# Nanobody mutants against a bacterial GIY-YIG domain-containing protein

The target was a bacterial GIY-YIG domain-containing protein.

Target sequence: MNRKKELKEQYRQLKPEMGVFMIRSNRNNKCLIEGTLRLNATINRVKFQLDFGSYPNRELQKEWKEYGEANFTFRILENLEYEKDETKTDYSDELELLQMDWEERMAKQDFEFYMK

Starting nanobody, numbered sequentially along the chain: QVQLVETGGGLVQPGGSLRLSCTASGFTLEDFLMNWVRQAPGKGLEWLSGISPDGGRQYYADSVKGRFTISRDNAKNTLYLQMNSLQPDDTAVYFCAKARIRDLLRGRRSPDGIWGQGTQVTVSS

Structure prediction before any mutation:
């Protein structure tokens, strides 16, 4: 009985890393920045979608097909730490704000963004 | 000569309301995402709310969501925080800030930010 409770508690403590990542073109000054609750899973999904031809950002999808994966860099820009209050599960506002903060910084460095 | 000035603080009873104002001089607010933060006695900085440059998106910490409303009037170069249902735990010095979100979310005051001197809010019976 206590073992099943311990395993459920250990699982709750295994929280995926969340934060903001960037996809940067090596061929031009364009990038895409995204905040997400699941950094690794989202990056893997995006790569699958770009390879398969199903990524929703049409401009990035087109350049991925044209230039190929070797011409893009994926970088985790920043992790966002979970709060101590384990009942908090919705970090969408914080992730969106952090994404906007990074977008502003990259725009000041003359990056352009992949837009629909 | 860049400056942010907060006003509207004061003493209020639990359940009461206050409206804070923050007026910028020496720079134009409408170019920037702006924030409210607070510092309770003996505590670190707590980010409360942010608002996009055009006012179209507002963001709130869970501790104030549903009770506080951020707004801006870019023509008056002024940021606002409407605070309702105030409780003793809301007692703090309140600041408006133009600063890095990454620092604000971590309770830090970055040296390259623009901060006001703050306005005291005291919630007490």
């Amino acid at each position: 009985m206590n073992r099943k409770k311990e395993l459920k508690e250990q699982y709750r403590q295994l929280k995926p890393e969340m934060g903001v990542f960037m996809i940067r073109s090596n061929r031009n000054n364009k990038c895409l920045i995204e905040g997400t609750l699941r950094l690794n899973a989202t990056i893997n999904r995006v790569k699958f979608q770009l390879d398969f031809g199903s990524y929703p950002n049409r401009e990035l999808q087109k350049e991925w097909k044209e230039y190929g994966e070797a011409n893009f860099t994926f970088r985790i820009l920043e992790n966002l730490e979970y709060e101590k209050d384990e009942t908090k599960t919705d970090y969408s506002d914080e992730l969106e704000l952090l994404q906007m903060d990074w977008e502003e910084r990259m725009a000041k460095q003359d990056f352009e963004f992949y837009m629909k | 000569q860049v400056q942010l000035v907060e006003t509207g603080g004061g003493l209020v009873q639990p359940g009461g309301s206050l409206r804070l104002s923050c007026t910028a001089s020496g720079f134009t607010l409408e170019d920037f995402l702006m924030n409210w933060v607070r510092q309770a006695p003996g505590k670190g900085l707590e980010w409360l709310s942010g608002i996009s440059p055009d006012g179209g998106r507002q963001y709130y910490a869970d501790s104030v969501k549903g009770r506080f409303t951020i707004s801006r009037d870019n023509a008056k170069n002024t940021l606002y925080l409407q605070m309702n249902s105030l409780q003793p735990d809301d007692t703090a010095v309140y600041f408006c800030a133009k600063a890095r979100i990454r620092d604000l979310l971590r309770g830090r005051r970055s040296p390259d930010g623009i901060w006001g001197q703050g306005t005291q809010v005291t919630v007490s019976s």

All structures and binding outcomes here were computed, and none was measured.

## 1. Ser52→Asp and Arg102→Ser

Carrying Ser52→Asp and Arg102→Ser, the binder was predicted to bind far worse than the starting sequence. Ser52 in CDR2 had grazed target Met100, and Arg102 in CDR3 had formed a salt bridge with target Glu78. The mutant could not be placed reliably, and neither mutation could be blamed alone.

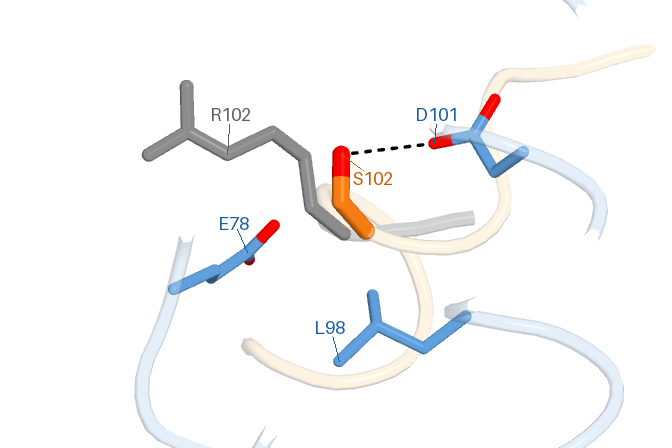
Arg102→Ser is shown with the old side chain in gray, the new one in orange, and target Glu78, Leu98 and Asp101 in blue. These views use one predicted model apiece and draw its polar contacts as dashes; the text counts only contacts that most of the models share.

## 2. Gln58→Asn

The predicted binding call for Gln58→Asn was essentially no change, and the parent sequence stayed. Gln58 in CDR2 had only brushed target Asp93, and the shorter asparagine made no lasting contact, so there was probably little to lose.

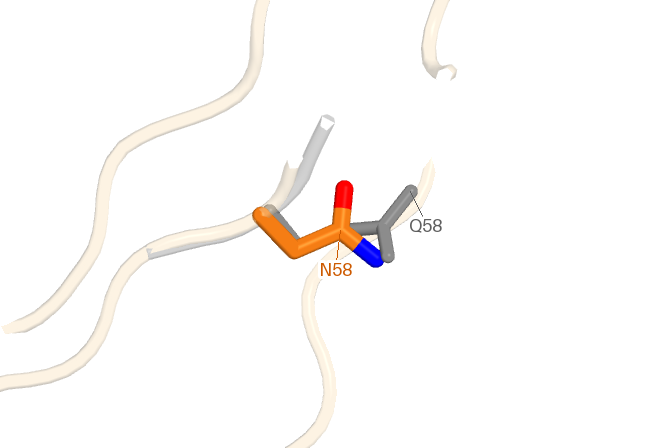
Gln58→Asn is shown with no target residue near enough to draw.

## 3. Phe32→His

What Phe32→His did, in the prediction, was leave binding about as it was, and it was not kept. Both rings made only glancing contact with target Glu104, suggesting that this CDR1 position lay at the rim of the interface.

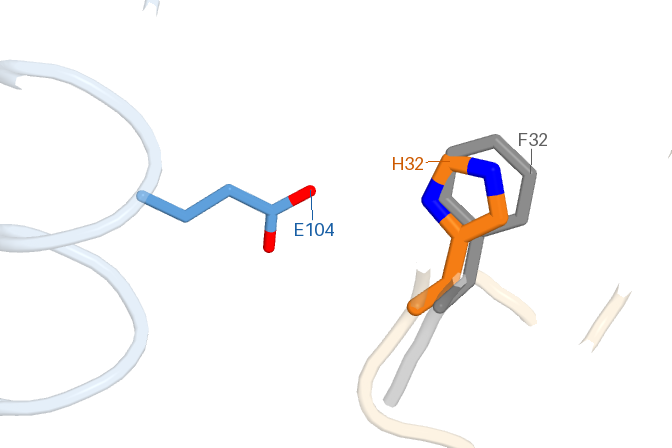
Phe32→His is shown beside target Glu104.

## 4. Arg57→Tyr and Arg106→His

With Arg57→Tyr and Arg106→His, the binder was expected to bind far worse than the parent sequence. Arg57 in CDR2 had formed a salt bridge with target Glu96. Arg106 in CDR3 had paired with target Glu78 and hydrogen-bonded to the backbone of target Asn79. No dependable complex emerged. Removing positive charge opposite an acidic surface was a plausible cause, though the two mutations were not separated.

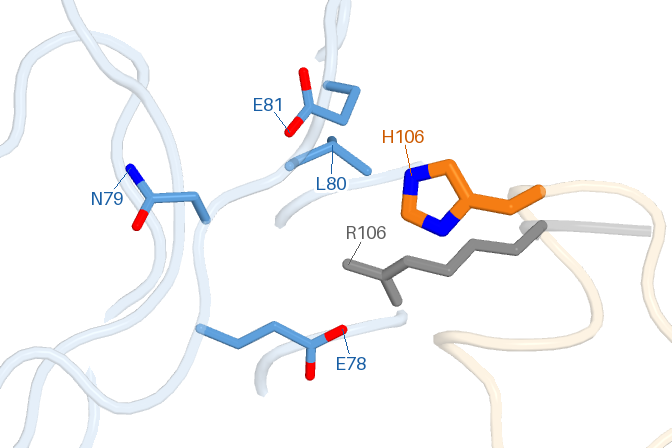
Arg106→His is shown with target Glu78, Asn79, Leu80 and Glu81.

## 5. Leu105→Asn

The computed binding call for Leu105→Asn was a large loss. Leu105 in CDR3 had rested against Glu94 on the target helix, whereas the mutant's placement was uncertain. Leucine can cover the nonpolar stem of a glutamate, a job for which the polar asparagine was probably ill suited.

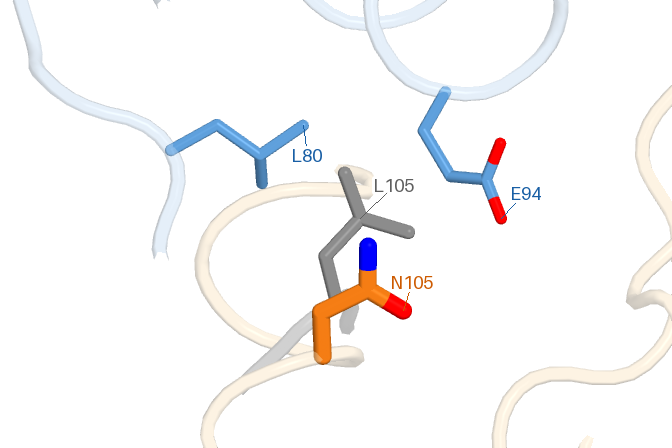
Leu105→Asn is laid onto the earlier design's pose, beside target Leu80 and Glu94.

## 6. Phe32→Tyr and Leu33→Thr

What Phe32→Tyr and Leu33→Thr did together was reduce predicted binding. In CDR1, Phe32 had hardly reached target Glu104, while Leu33 had sat against target Leu97 and Met100. The mutant gave no trustworthy arrangement. A smaller, more polar threonine may have covered that hydrophobic patch poorly, but the tyrosine could also have contributed.

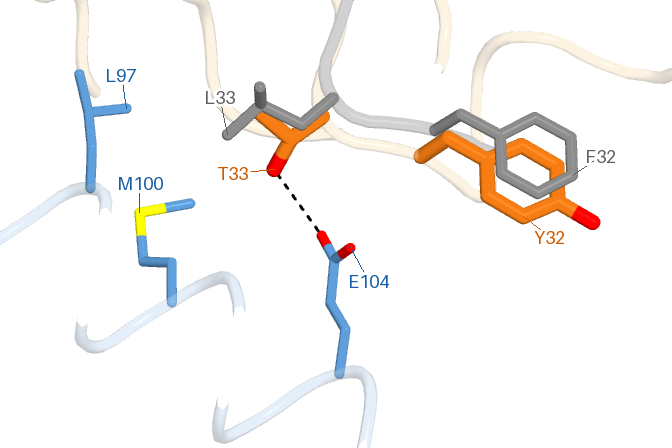
Leu33→Thr and Phe32→Tyr are shown with target Leu97, Met100 and Glu104.

## 7. Arg106→Gly

Carrying Arg106→Gly, the binder was modelled as binding far worse than the parent sequence, with no well-defined position on the target. Glycine had no side chain to replace the arginine's salt bridge to target Glu78, and it may also have loosened the loop near target Asn79. This single mutation pointed to Arg106 as an anchor on the target strand.

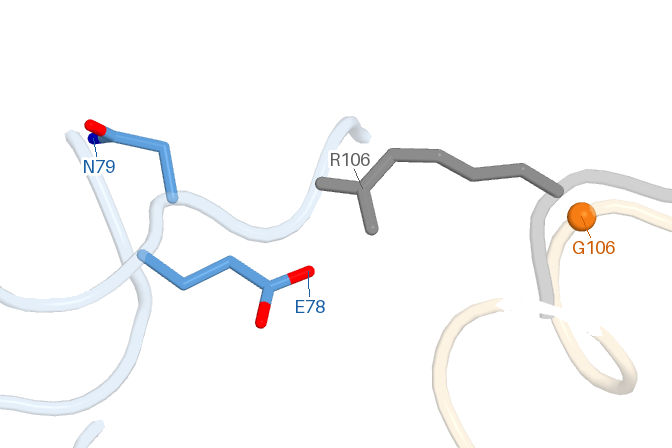
Arg106→Gly is shown with target Glu78 and Asn79.

## 8. Leu33→Val and Tyr59→Trp

For Leu33→Val with Tyr59→Trp, the predicted binding call was a loss. Tyr59 in CDR2 had lain along target Asp93, Glu96, Leu97 and Met100, hydrogen-bonding to Glu96 and sharing the hydrophobic pair with binder Leu33. The new contacts could not be established. Valine may have been too short, tryptophan too bulky, or both.

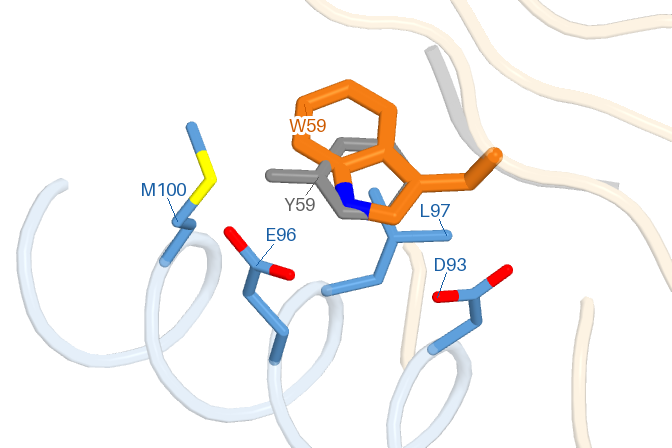
Tyr59→Trp is shown with target Asp93, Glu96, Leu97 and Met100.

## 9. Arg100→Trp and Arg102→Lys

What Arg100→Trp and Arg102→Lys did, basically, was leave computed binding unchanged, and neither was kept. Arg100 in CDR3 had formed a salt bridge with target Asp101 but sat near the like charge of target Arg105. Tryptophan lay against both, while Lys102 still touched target Glu78 without a salt bridge. Either the lost bridges were worth little, or new packing and reduced repulsion made up for them.

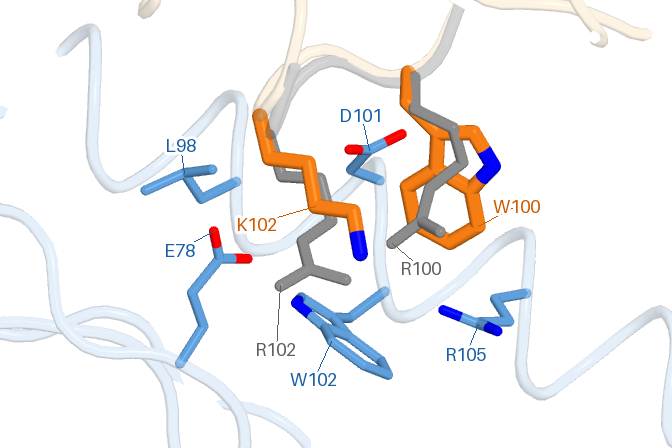
Arg102→Lys and Arg100→Trp are shown with target Glu78, Leu98, Asp101, Trp102 and Arg105.

## 10. Ile101→Lys

With Ile101→Lys, the binder was predicted to bind far worse than the parent sequence. Ile101 in CDR3 had nestled against target Leu97, Leu98 and Asp101, with a backbone hydrogen bond to that aspartate. The mutant had no reliable fit. Burying a charge beside the leucines probably cost more than the nearby acid could repay.

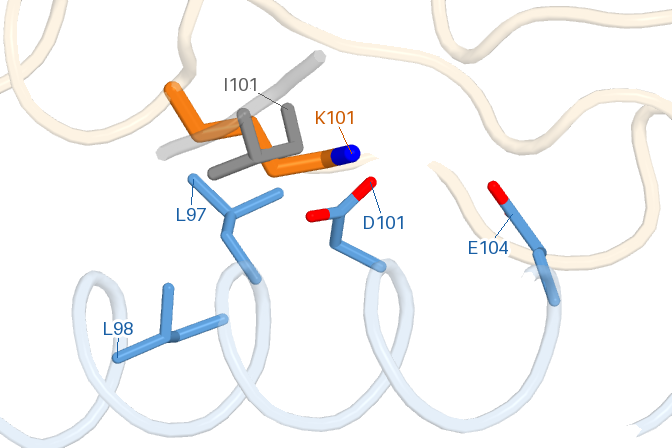
Ile101→Lys is shown with target Leu97, Leu98, Asp101 and Glu104.

## 11. Ile101→Val

The modelled binding call for Ile101→Val was a gain, and this mutant became the parent sequence. Valine kept the contacts with target Leu97 and Asp101, including the backbone hydrogen bond, but did not reach target Leu98 in this structure. Binder Arg100 gained packing against target Asp101. Trimming the side chain while keeping it hydrophobic may have let CDR3 settle more comfortably on the helix.

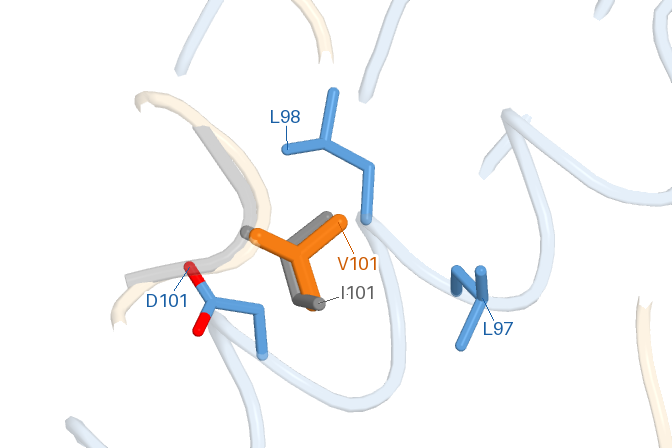
Ile101→Val is shown with target Leu97, Leu98 and Asp101.

## 12. Arg100→Asp and Arg102→Ala

What Arg100→Asp and Arg102→Ala did was boost predicted binding, and both joined Val101 in the parent sequence. Binder Asp100 reversed the earlier charge pattern, forming a salt bridge with target Arg105 while sitting near the like charge of target Asp101. Ala102 still touched target Glu78, without the salt bridge.

Elsewhere, framework Trp47 reached target Glu94, and binder Leu105 reached target Leu80. Binder Arg57 traded its bridge to target Glu96 for contact with target Met100. The wider packing suggested that the binder had reseated, though neither mutation could be credited alone.

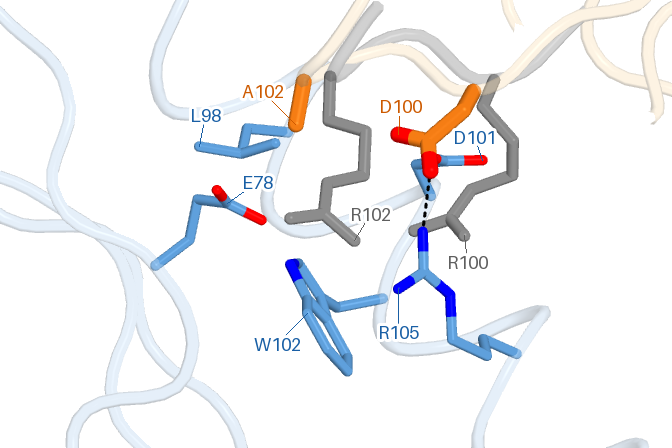
Arg100→Asp and Arg102→Ala are shown with target Glu78, Leu98, Asp101, Trp102 and Arg105.

## 13. Phe32→Tyr and Ala102→Asn

Carrying Phe32→Tyr and Ala102→Asn, the binder was expected to bind worse than the new parent sequence. Phe32 had skimmed target Lys108, whereas tyrosine leaned on both it and target Glu104. Where Ala102 had simply touched target Glu78, asparagine hydrogen-bonded to it and to the target's Asn79 backbone, and also met target Leu80.

Binder Arg57 and Tyr59 regained polar bonds to target Glu96, but binder Asp100 came near the like charge of target Glu78. Framework Trp47, Tyr60 and Asp62 also lost their respective links to target Glu94, Asp93 and Lys88. Those distant losses may have outweighed the local gains.

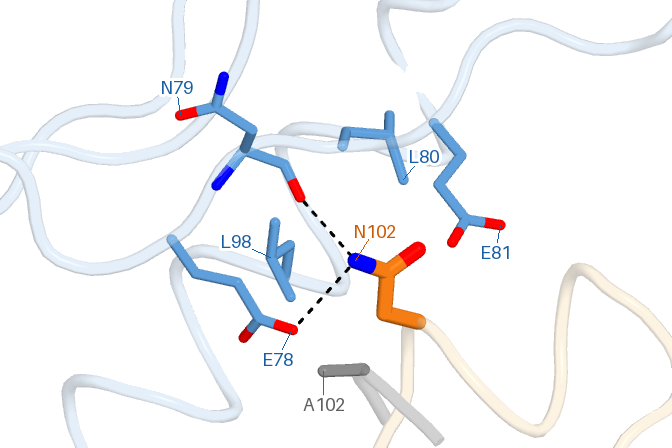
Ala102→Asn is shown with target Glu78, Asn79, Leu80, Glu81 and Leu98.

## 14. Leu33→Tyr and Tyr59→Leu

The computed binding call for Leu33→Tyr with Tyr59→Leu was a large loss. Both original residues had covered target Leu97 and Met100, with Tyr59 extending to target Asp93 and Glu96. The swap preserved composition but gave no convincing complex, suggesting that side-chain shape mattered at one or both positions.

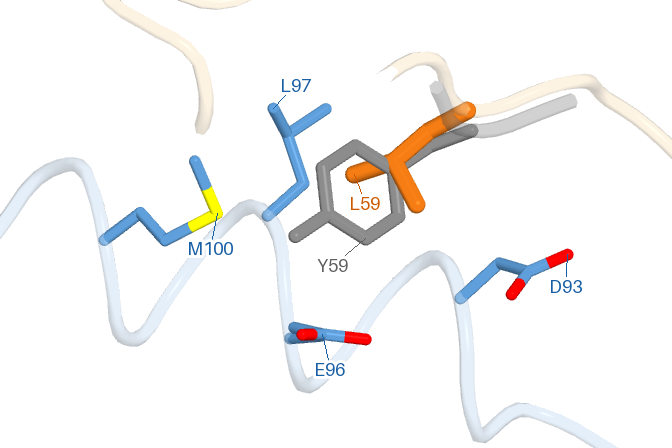
Tyr59→Leu is shown with target Asp93, Glu96, Leu97 and Met100.

## 15. Val101→Ile

What Val101→Ile did was sharply reduce predicted binding. In the current parent sequence, valine touched target Leu97, Leu98 and Asp101. Isoleucine lost the Leu98 contact and the backbone hydrogen bond to Asp101. Binder Leu33 and Ser52 came away from target Met100, and binder Ala102 from target Glu78.

Salt bridges formed from binder Arg57 to target Glu96 and from binder Lys65 to target Asp90, although binder Asp62 also neared that aspartate's like charge. The extra carbon apparently shifted the binder out of its close fit.

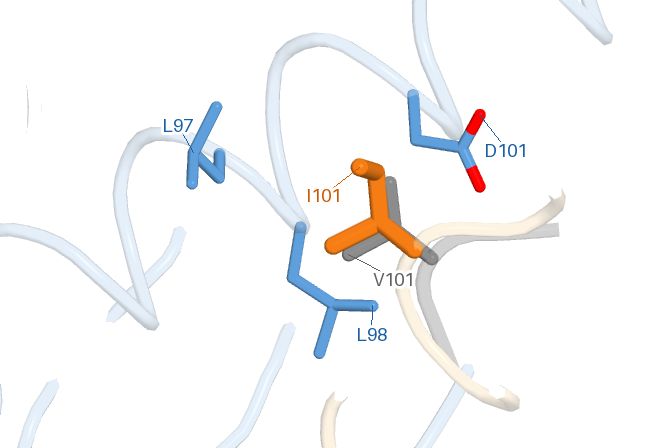
Val101→Ile is shown with target Leu97, Leu98 and Asp101.

## 16. Tyr59→Ala

Carrying Tyr59→Ala, the binder was predicted to bind much like the parent sequence, which was retained. Alanine still touched target Asp93 and Leu97 but no longer Glu96 or Met100. Binder Trp47 and Ser52 lost packing on target Glu94 and Met100 respectively, and binder Arg106 lost its hydrogen bond to target Asn79. Binder Arg57 gained salt bridges to target Glu96 and Glu103, which may have compensated for the missing ring.

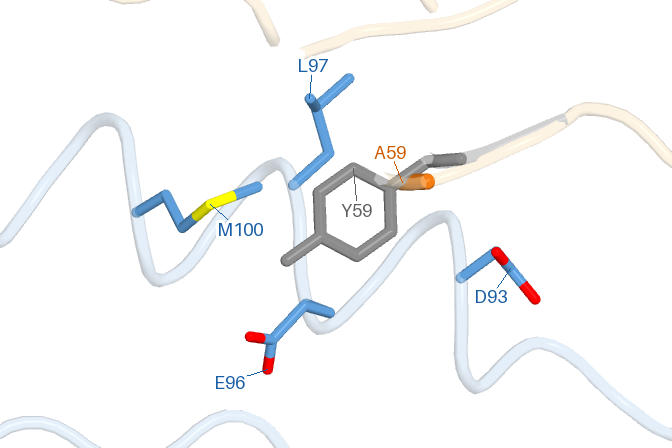
Tyr59→Ala is shown with target Asp93, Glu96, Leu97 and Met100.

## 17. Arg57→Gln and Leu105→Gly

For Arg57→Gln with Leu105→Gly, the modelled binding call was a large loss. Arg57 had lain against target Met100, and Leu105 had spanned target Leu80 and Glu94. The mutant could not be positioned with confidence. Losing the leucine's packing was a plausible cause, given Leu105→Asn, but the glutamine's share remained unknown.

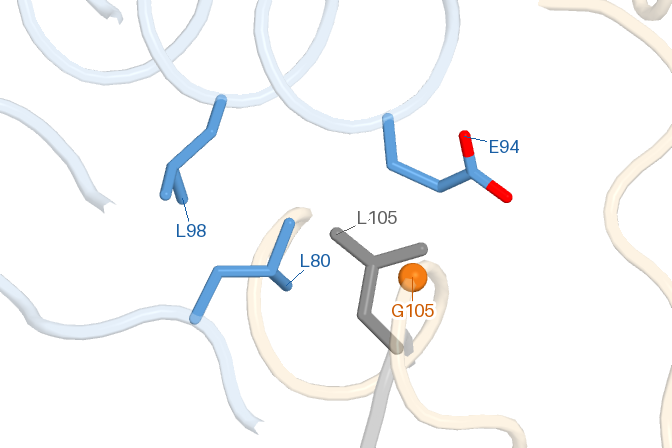
Leu105→Gly is shown with target Leu80, Glu94 and Leu98.

## 18. Leu33→Val and Ser52→Asn

What Leu33→Val and Ser52→Asn did was greatly reduce expected binding, so the parent sequence stood. Leu33 and Ser52 had both pressed against target Met100, with the leucine also covering target Leu97. No reliable structure showed the new contacts. Shortening one side chain and enlarging the other may have spoiled the fit around the methionine.

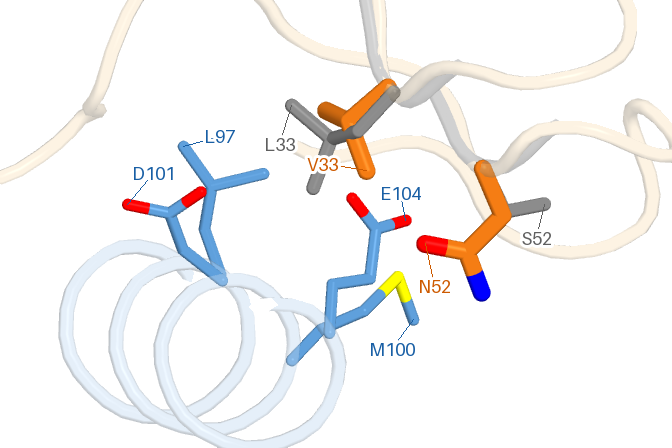
Leu33→Val and Ser52→Asn are laid onto the earlier design's pose, beside target Leu97, Met100, Asp101 and Glu104.

## The final design and what the predictions favored

The best design was mutant 12, which carried Arg100→Asp, Ile101→Val and Arg102→Ala. It was predicted to bind far better than the starting sequence, and its interface was modelled with confidence.

Final sequence: QVQLVETGGGLVQPGGSLRLSCTASGFTLEDFLMNWVRQAPGKGLEWLSGISPDGGRQYYADSVKGRFTISRDNAKNTLYLQMNSLQPDDTAVYFCAKADVADLLRGRRSPDGIWGQGTQVTVSS

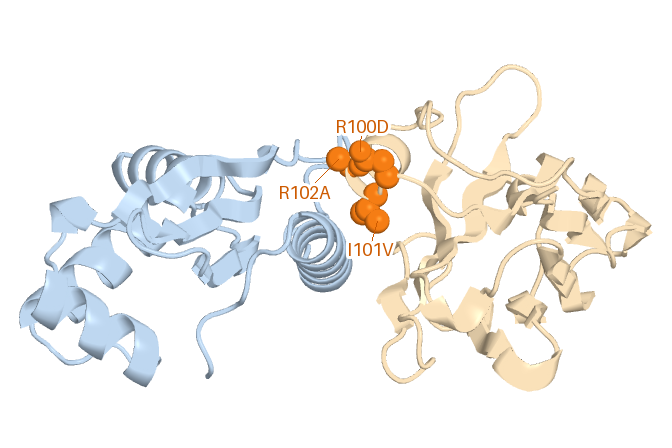
The whole final complex is shown with the target in pale blue, the binder in pale orange, and the side chains that differ from the start as orange spheres.

The predictions favored a close fit of CDR3 against the target's helix and neighboring strand. The clearest preferences were a compact hydrophobic valine at binder position 101 against target Leu97 and Leu98, a leucine at binder position 105 across target Leu80 and Glu94, and a long, positive arginine at binder position 106 for target Glu78 and Asn79. Binder Asp100, facing target Arg105, and the small Ala102 were favored as a pair.

Outside CDR3, binder Leu33 and the small Ser52 covered the hydrophobic patch around target Met100. Every mutant that changed either fared worse, though each also carried another mutation. Framework Trp47 added packing on target Glu94 and Leu97, while framework Tyr60, Asp62 and Lys65 supplied polar links to target Asp93 and Lys88. The binder tolerated His32, Asn58 and Ala59 individually, without benefit.

The predictions argued against lysine or the bulkier isoleucine at binder position 101, asparagine in place of Leu105, removal of the Arg106 side chain, and new local hydrogen bonds that came at the expense of framework contacts.